Engineer: The target is a Lactococcus bacteriocin immunity protein: MEKFAISNDQEFLEILYNYALNLNIKDRERKIVQLGRKELENKVYSLSVANRMVASFQREAISSRLSKDTSVLYNSLKDYISKNIPLGTPRVAGINAAYDL

The starting binder is a nanobody: QVQLQESGGGLVQPGGSLRLSCAASGSTSSISTMGWYRQAPGKQRELVAAINRAGDTIYADSVKGRFTISRDNAKNTVYLQMNSLKPEDTAVYYCTAQDGSRFPVYWGQGTQVTVSS

Here is the predicted structure of the unmutated complex.
């Protein structure tokens, strides 16, 4: 699946500014993007933000397919989490991580 | 490389109107979406409106029906017509542009809009 690398917190923030402008994503997907951006600007730990966004997109995908562009972001966030969680660390994400939309 | 230059900000009374412009220069052939963010004192930057080359638009709920974004593709210029202005619209307005890649986003330096009686 298509994805891009996220190398640091500033890139993550810029990606979310970009995605909020994207006219090809659904309104609820844009809402998730904007909530993640707000948390990053409030200096919330970026892996926690990524995890919360992934959980939120997973919940949206239950009822309808993610847009193509959001699917790319989703895959990129999963990759970011995978590459930055120390080996042997238990998965911390659960349904309670998702944003209230 | 793309440079964005905003203009049209200023001081206006509640109920008044302003028109912001943002001209893109440099390597502009790949610019897909242009738009506006704003940042009020003590608040985070928030999306106001965006428009793509086809003329499709999105607006923040707080500005729907009062603001209109438009674009002149030949001039690589985006406009924000702001009507029925309220004190809550007071902010620095930043032009932004997205080329055909997801990254990076280009930013203007911002233009101040002040709505005060």
């Amino acid at each position: 699946m298509e994805k891009f690398a996220i190398s640091n917190d500033q890139e993550f923030l810029e990606i979310l500014y970009n995605y909020a402008l994207n006219l090809n994503i659904k309104d609820r997907e844009r809402k998730i993007v904007q909530l993640g951006r707000k948390e990053l600007e409030n200096k919330v730990y970026s892996l926690s933000v990524a995890n919360r966004m992934v959980a939120s997109f997973q919940r949206e995908a239950i009822s309808s397919r993610l847009s193509k562009d959001t699917s790319v972001l989703y895959n990129s966030l999963k990759d970011y989490i995978s590459k930055n969680i120390p080996l042997g660390t238990p998965r911390v994400a659960g349904i309670n991580a998702a944003y209230d939309l | 490389q793309v440079q964005l230059q905003e203009s049209g900000g200023g001081l206006v009374q509640p109920g008044g109107s302003l028109r912001l412009s943002c001209a893109a220069s440099g390597s502009t052939s790949s610019i897909s979406t242009m738009g506006w963010y704003r940042q009020a004192p003590g608040k985070q930057r928030e999306l106001v409106a965006a428009i793509n080359r086809a003329g499709d638009t999105i607006y923040a709920d707080s500005v729907k029906g009062r603001f209109t974004i438009s674009r002149d593709n030949a001039k690589n210029t985006v406009y924000l017509q702001m009507n029925s202005l309220k004190p809550e619209d007071t902010a620095v307005y930043y032009c932004t542009a997205q080329d055909g890649s997801r990254f990076p986003v280009y930013w203007g330096q911002g233009t101040q809009v002040t709505v005060s009686s």

Where do they meet?

Analyst: On a mostly helical face of the target. Numbering each chain sequentially, the nanobody's framework meets target Tyr17, Leu21 and a polar stretch from Arg37 to Asn42. CDR2 lies against target Leu23 and Arg30, while CDR3 covers target Phe4, Glu11, Ile15 and Asn18. All structures and outcomes here are computed, with no experimental check. Each step makes replacements in the nanobody and is compared with the best design so far, the parent sequence.

Engineer: Take D56L/R102Q/F103L first. Asp56 in CDR2 grazes target Leu23. In CDR3, Arg102 rests on target Phe4 and hydrogen-bonds through its backbone to Asn18, and Phe103 covers target Glu11 and Ile15.

Analyst: This variant is far less likely to bind, by the model, and is dropped. It has no reliable pose, and the blame cannot be assigned to one replacement.

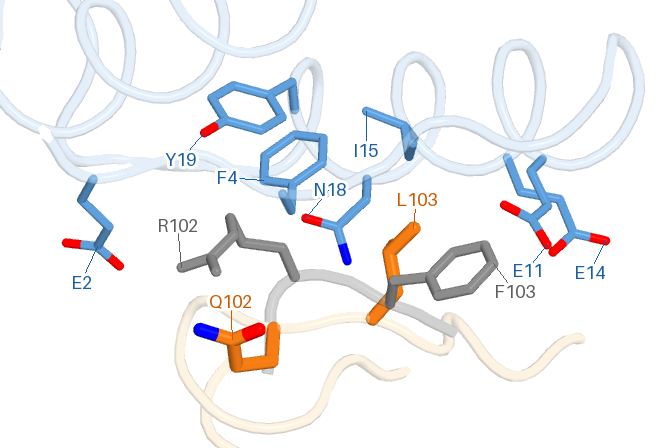
R102Q/F103L overlaid on the parent pose near target Phe4, Glu11, Ile15 and Asn18, with old side chains gray, new ones orange and target residues blue. These views use one predicted model apiece and draw its polar contacts as dashes; a bond that most other predictions lack is treated as absent in the text.

Engineer: What about V105A? Val105 in CDR3 lies against target Asn18 and Leu21.

Analyst: It ranks about level, so the parent stays. Alanine only brushes target Glu14 and Asn18, but binder Ala50 reaches target Leu21 and binder Trp107 hydrogen-bonds to target Glu14, perhaps compensating.

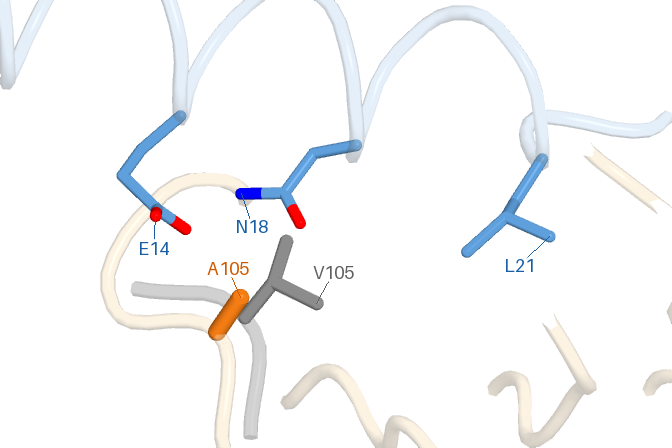
V105A beside target Glu14, Asn18 and Leu21.

Engineer: And I58W/F103I/V105A? Ile58 in CDR2 touches target Leu23 and Arg30, and the other two sit as before.

Analyst: Together they are predicted to improve binding, and become the parent. Trp58 lies on target Arg30, where an aromatic ring could suit the positive charge, and Ile103 keeps target Ile15. Binder Thr33 and Leu47 gain target Leu21 and Ala20 respectively, and the Trp107 bond returns. V105A was neutral alone, but neither other replacement is isolated.

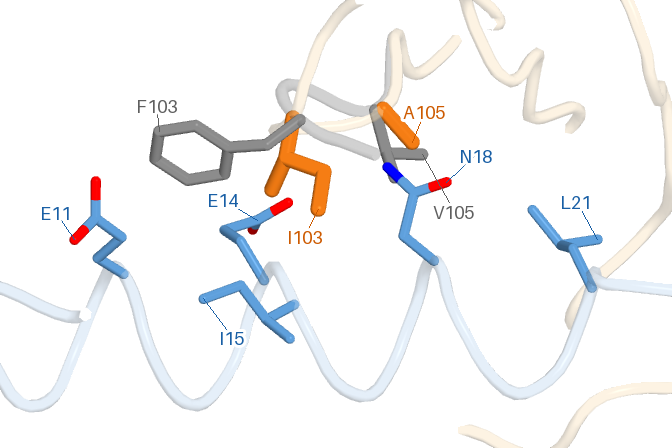
F103I/V105A among target Glu11, Glu14, Ile15, Asn18 and Leu21.

Engineer: How does A105P do? Ala105 skims target Glu14 and Asn18.

Analyst: It ranks higher and is carried forward. Proline meets target Asn18 and Leu21, and new backbone hydrogen bonds join binder Arg45 to target Glu41 and binder Ile103 to target Asn18. Valine made the same side-chain contacts without beating alanine, so proline may help by shaping the loop.

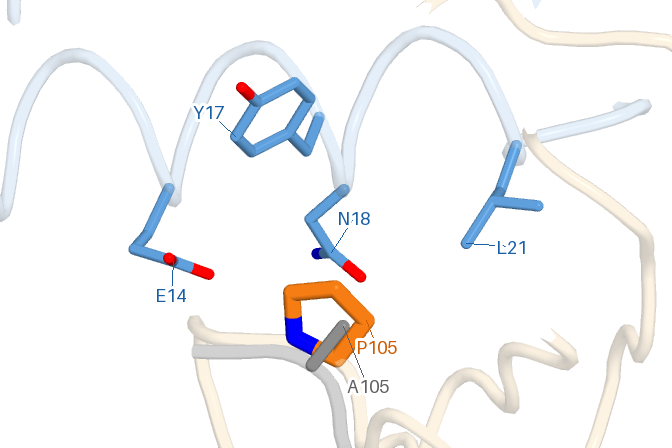
A105P with target Glu14, Tyr17, Asn18 and Leu21.

Engineer: Consider I103F. Ile103 now sits on target Phe4 and Ile15, with that backbone bond to Asn18.

Analyst: Predicted binding is essentially unchanged, and isoleucine stays. The ring touches target Phe4, Ile15, Asn18 and Tyr19, but the backbone bond disappears. Either hydrophobic shape seems to serve.

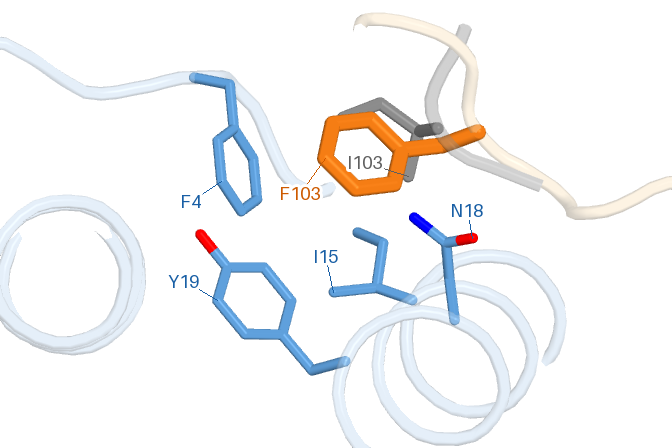
I103F against target Phe4, Ile15, Asn18 and Tyr19.

Engineer: What does D56E do, given Asp56's faint contact with target Leu23?

Analyst: The ranking holds steady, and so does the parent. Glutamate keeps the charge and the faint contact, as might be expected at the interface's edge.

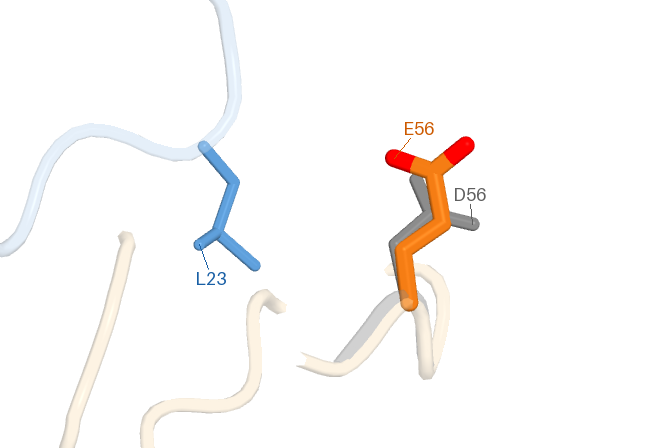
D56E near target Leu23.

Engineer: Now T57Y/Q98I/P105I. Thr57 in CDR2 grazes target Leu23, Gln98 in CDR3 hydrogen-bonds to target Asn18's side chain and backbone, and Pro105 contacts target Asn18 and Leu21.

Analyst: The combination is about as likely to bind, by the model, and is set aside. Tyr57 stays peripheral. Both isoleucines meet target Asn18 and Leu21, Ile105 adds target Tyr17, and binder Ile103 reaches target Glu11. Added packing may offset the lost hydrogen bonds: those of binder Gln98, Ile103 and Trp107, and Arg45's to target Glu41.

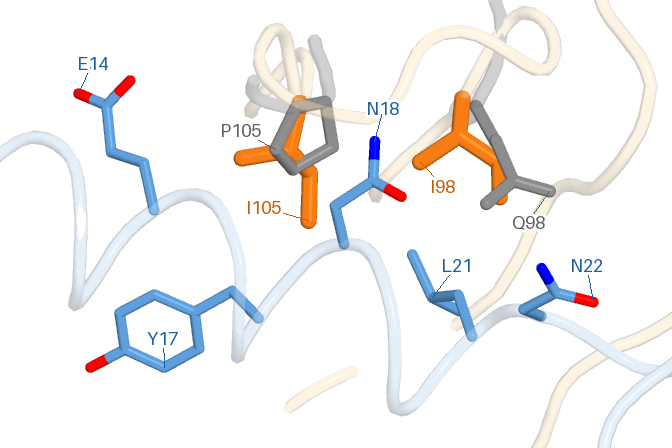
Q98I/P105I around target Tyr17, Asn18 and Leu21.

Engineer: What happens with A50W? Ala50 in CDR2 lightly touches target Leu21 and Leu23.

Analyst: It is predicted to impair binding severely and is discarded. No dependable pose emerges, probably because tryptophan needs more room than these leucines leave.

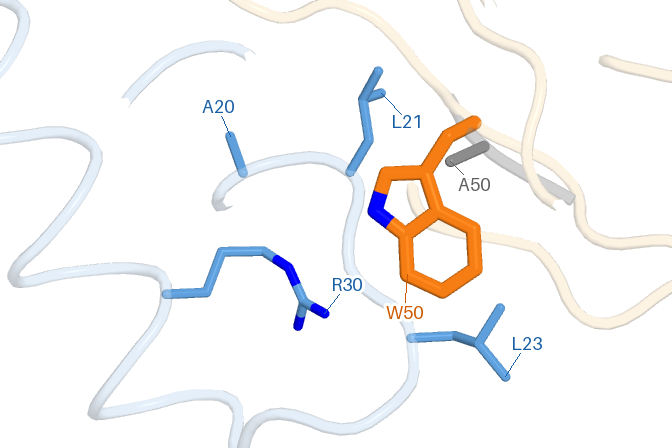
A50W by target Ala20, Leu21, Leu23 and Arg30.

Engineer: And N52F? Asn52, also in CDR2, rests against target Leu23.

Analyst: It ranks far lower, so asparagine remains. The model cannot place the nanobody with confidence. Although leucine is a natural hydrophobic partner, the ring may be too bulky here.

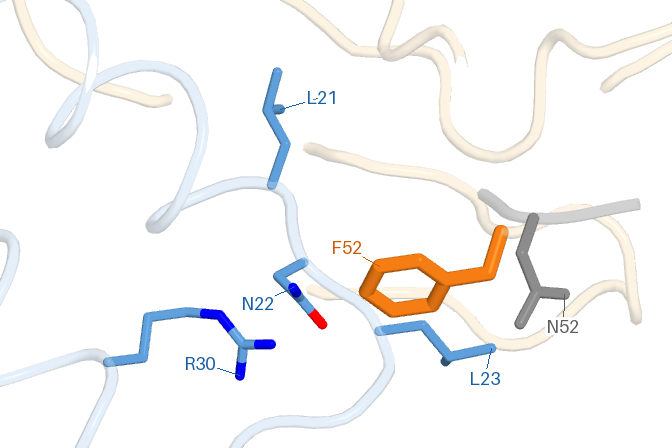
N52F near target Leu21, Asn22, Leu23 and Arg30.

Engineer: How about P104F? Pro104 in CDR3 hardly reaches target Glu14.

Analyst: This design is more likely to bind, by the model, and becomes the parent. Phe104 spreads over target Glu11, Glu14 and Ile15, and binder Pro105 now meets target Glu14. The gain could come from covering more helix or from relieving proline's backbone constraint.

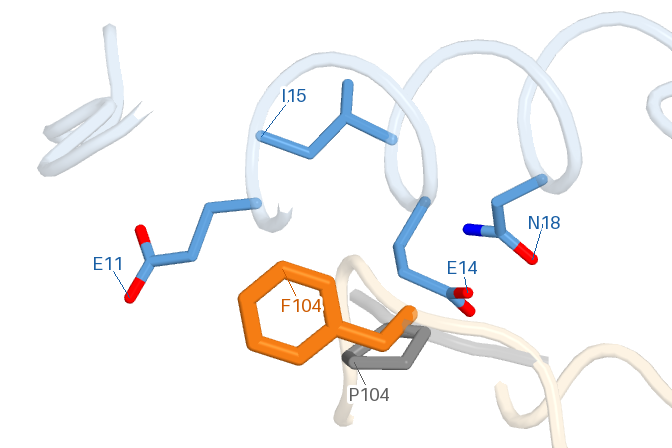
P104F over target Glu11, Glu14 and Ile15.

Engineer: Take Q98A. Gln98 hydrogen-bonds to target Asn18 and also lies against Asn22.

Analyst: It ranks alongside the parent, which is retained. Alanine gives up those bonds and touches target Leu21, while binder Thr96 loses that leucine. The glutamine's bonds appear dispensable.

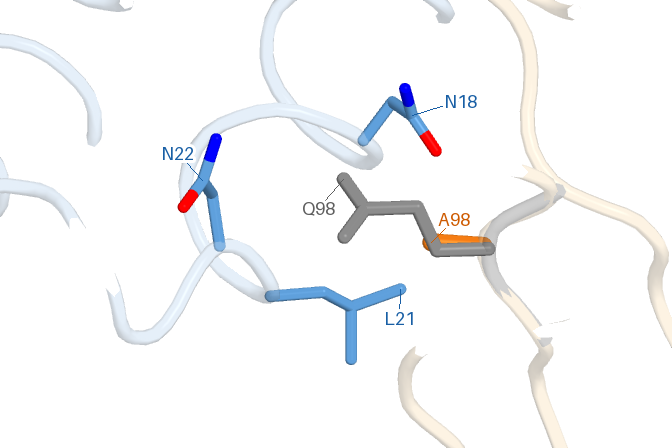
Q98A with target Asn18, Leu21 and Asn22.

Engineer: What of N52Y, where Asn52 meets target Leu23?

Analyst: Predicted binding is greatly impaired, and the variant is dropped. Tyrosine only skims target Leu23 and Asn24, and binder Gln98 loses a bond to target Asn18. Since Q98A tolerates that loss, poor fit of the ring is the likelier cause, as with phenylalanine.

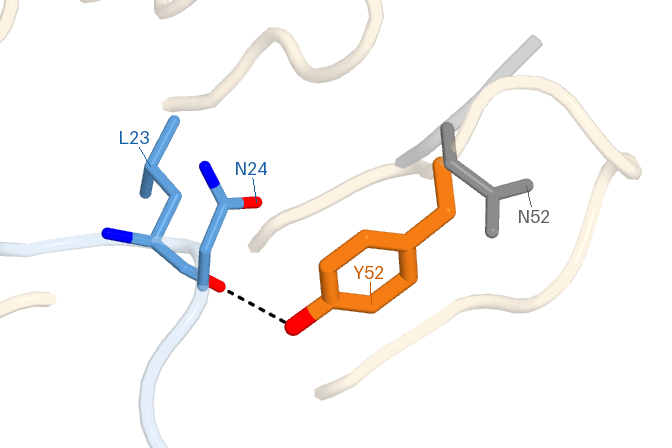
N52Y near target Leu23 and Asn24, with the earlier binder overlaid on the new pose.

Engineer: Next is F104H. Phe104 covers target Glu11, Glu14 and Ile15.

Analyst: The model finds it about equally likely to bind, so phenylalanine stays. Histidine keeps both glutamates and hydrogen-bonds to Glu11, perhaps making up for leaving Ile15. Binder Gln98 again loses a bond to target Asn18.

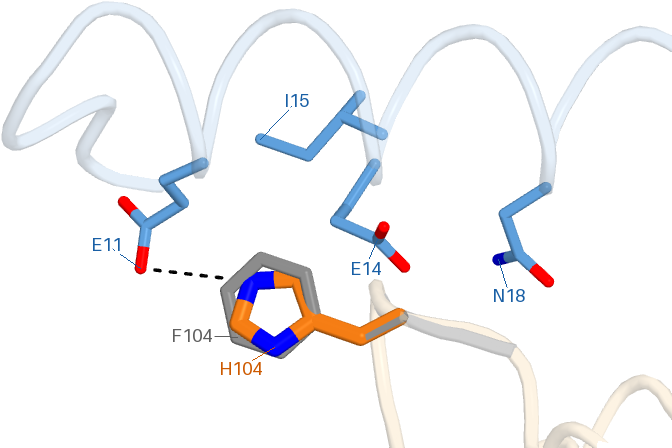
F104H beside target Glu11, Glu14 and Ile15.

Engineer: And F104T, replacing the same ring over that helix?

Analyst: It also ranks level and is not adopted. Threonine contacts only target Glu14. With such different side chains matching phenylalanine, the earlier gain probably owes more to removing proline than to adding a ring.

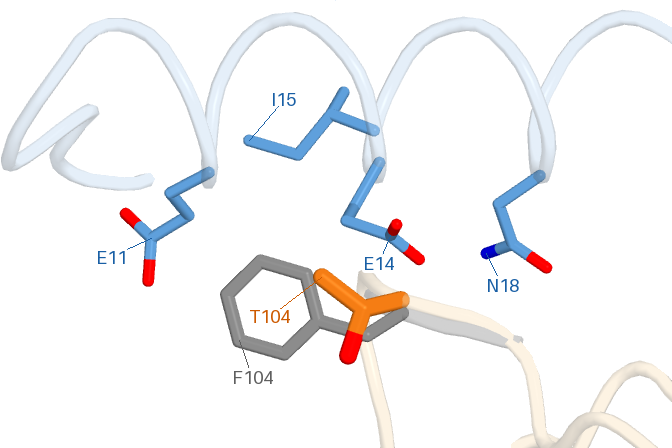
F104T facing target Glu11, Glu14 and Ile15.

Engineer: Consider G35L/N52Y/T96I. Gly35 in CDR1 grazes target Leu21, Thr96 in CDR3 lies against it, and Asn52 contacts target Leu23.

Analyst: This variant is much less likely to bind, by the model, and is discarded without a trustworthy pose. N52Y alone causes a large drop, so the other two cannot be judged.

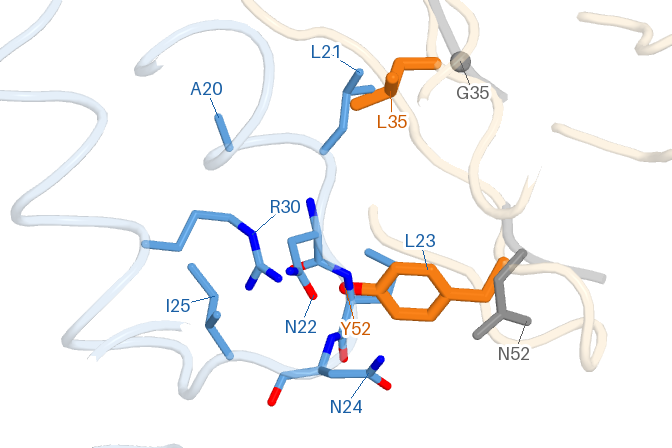
G35L/N52Y overlaid on the parent pose near target Ala20, Leu21 and Leu23.

Engineer: What does A50V do to Ala50's light contact with target Leu21 and Leu23?

Analyst: It has little effect on predicted binding, and alanine is kept. Valine settles against both leucines. Binder Gln98 reaches target Leu21 and binder Thr33 switches from packing to bonding with its backbone, but binder Leu47 loses it, and binder Gln44 loses a bond to target Arg37. There seems to be room for modest growth, though not for tryptophan.

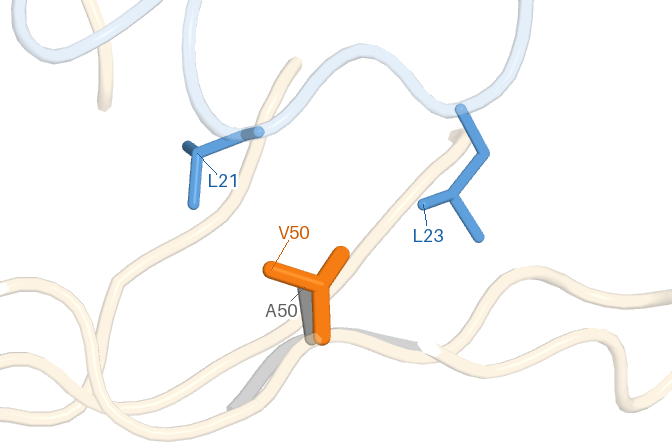
A50V against target Leu21 and Leu23.

Engineer: How does I103V fare? Ile103 contacts target Phe4 and Ile15 and bonds through its backbone to Asn18.

Analyst: It ranks much the same, leaving the parent in place. Valine preserves all of that, although binder Gln98 loses a bond to target Asn18. Isoleucine's extra carbon seems unnecessary.

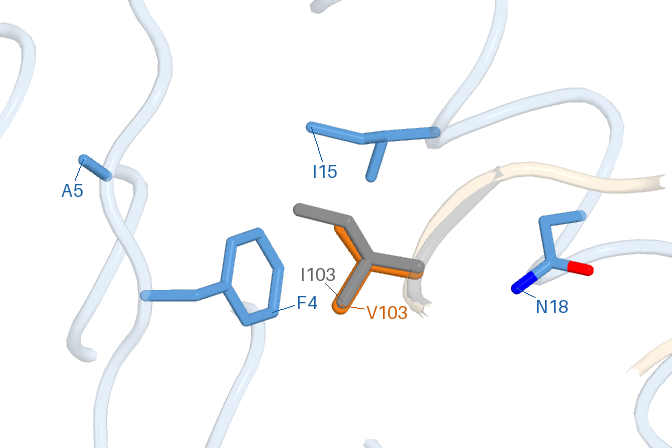
I103V with target Phe4, Ile15 and Asn18.

Engineer: And Q98R, at the glutamine that bonds to target Asn18 and touches Asn22?

Analyst: Binding is predicted neither to improve nor to suffer, so glutamine stays. Arginine lies along target Leu21 and Asn22. Binder Arg102's backbone picks up target Asn18, while binder Leu47 loses target Leu21. The position appears tolerant of both size and charge.

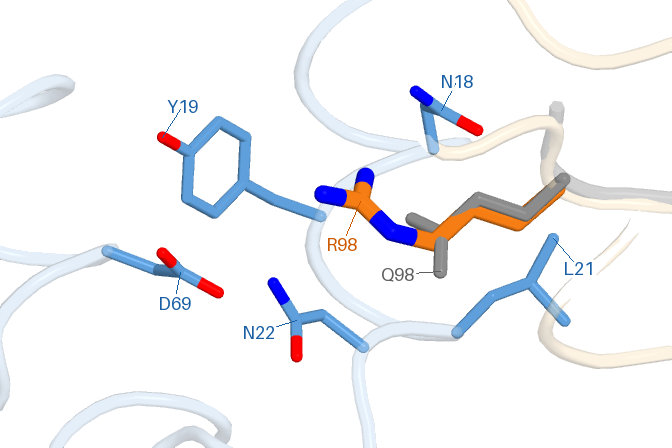
Q98R near target Asn18, Leu21 and Asn22.

Engineer: What about I103L, where isoleucine meets target Phe4, Ile15 and Asn18?

Analyst: It ranks on a par with the parent and is not kept. Leucine retains the packing and backbone bond, while binder Pro105 loses target Glu14. Hydrophobic character probably matters more than branching.

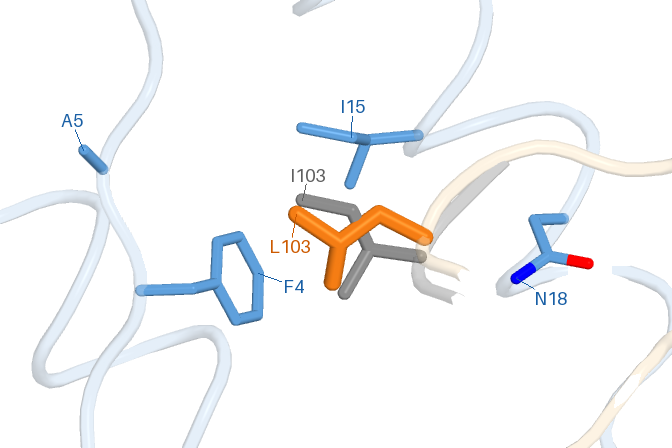
I103L with target Phe4, Ile15 and Asn18.

Engineer: Which design is best overall?

Analyst: The one carrying I58W/F103I/P104F/V105P, which ranks far higher than the start and has a confidently predicted interface: QVQLQESGGGLVQPGGSLRLSCAASGSTSSISTMGWYRQAPGKQRELVAAINRAGDTWYADSVKGRFTISRDNAKNTVYLQMNSLKPEDTAVYYCTAQDGSRIFPYWGQGTQVTVSS

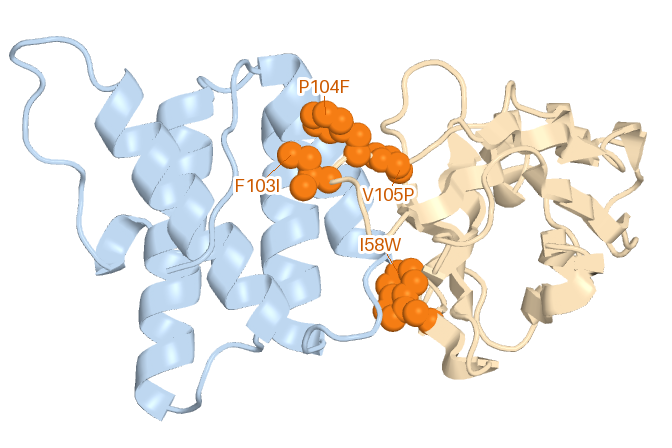
The final complex, target pale blue and binder pale orange, with side chains that differ from the start as orange spheres.

Engineer: So what does this target want from a binder?

Analyst: The predictions favor covering target Tyr17 and Leu21 with nonpolar surface, supplied chiefly by binder Tyr37, Leu47 and Trp107, while binder Gln44 and Arg45 hydrogen-bond to the stretch from target Arg37 to Asn42. These framework residues are never varied, so their role is inferred from contacts.

In CDR3, the model favors a hydrophobic residue at 103 against target Phe4 and Ile15, and phenylalanine, histidine or threonine rather than proline at 104. At 105, beside target Asn18, it prefers proline to alanine. Position 98 is permissive.

In CDR2, Trp58 on target Arg30 belongs to a favorable combination, though its own share is unknown. The predictions favor alanine or valine at 50 and asparagine at 52. Avoid large aromatic rings at those two positions, where the nanobody sits close to target Leu21 and Leu23.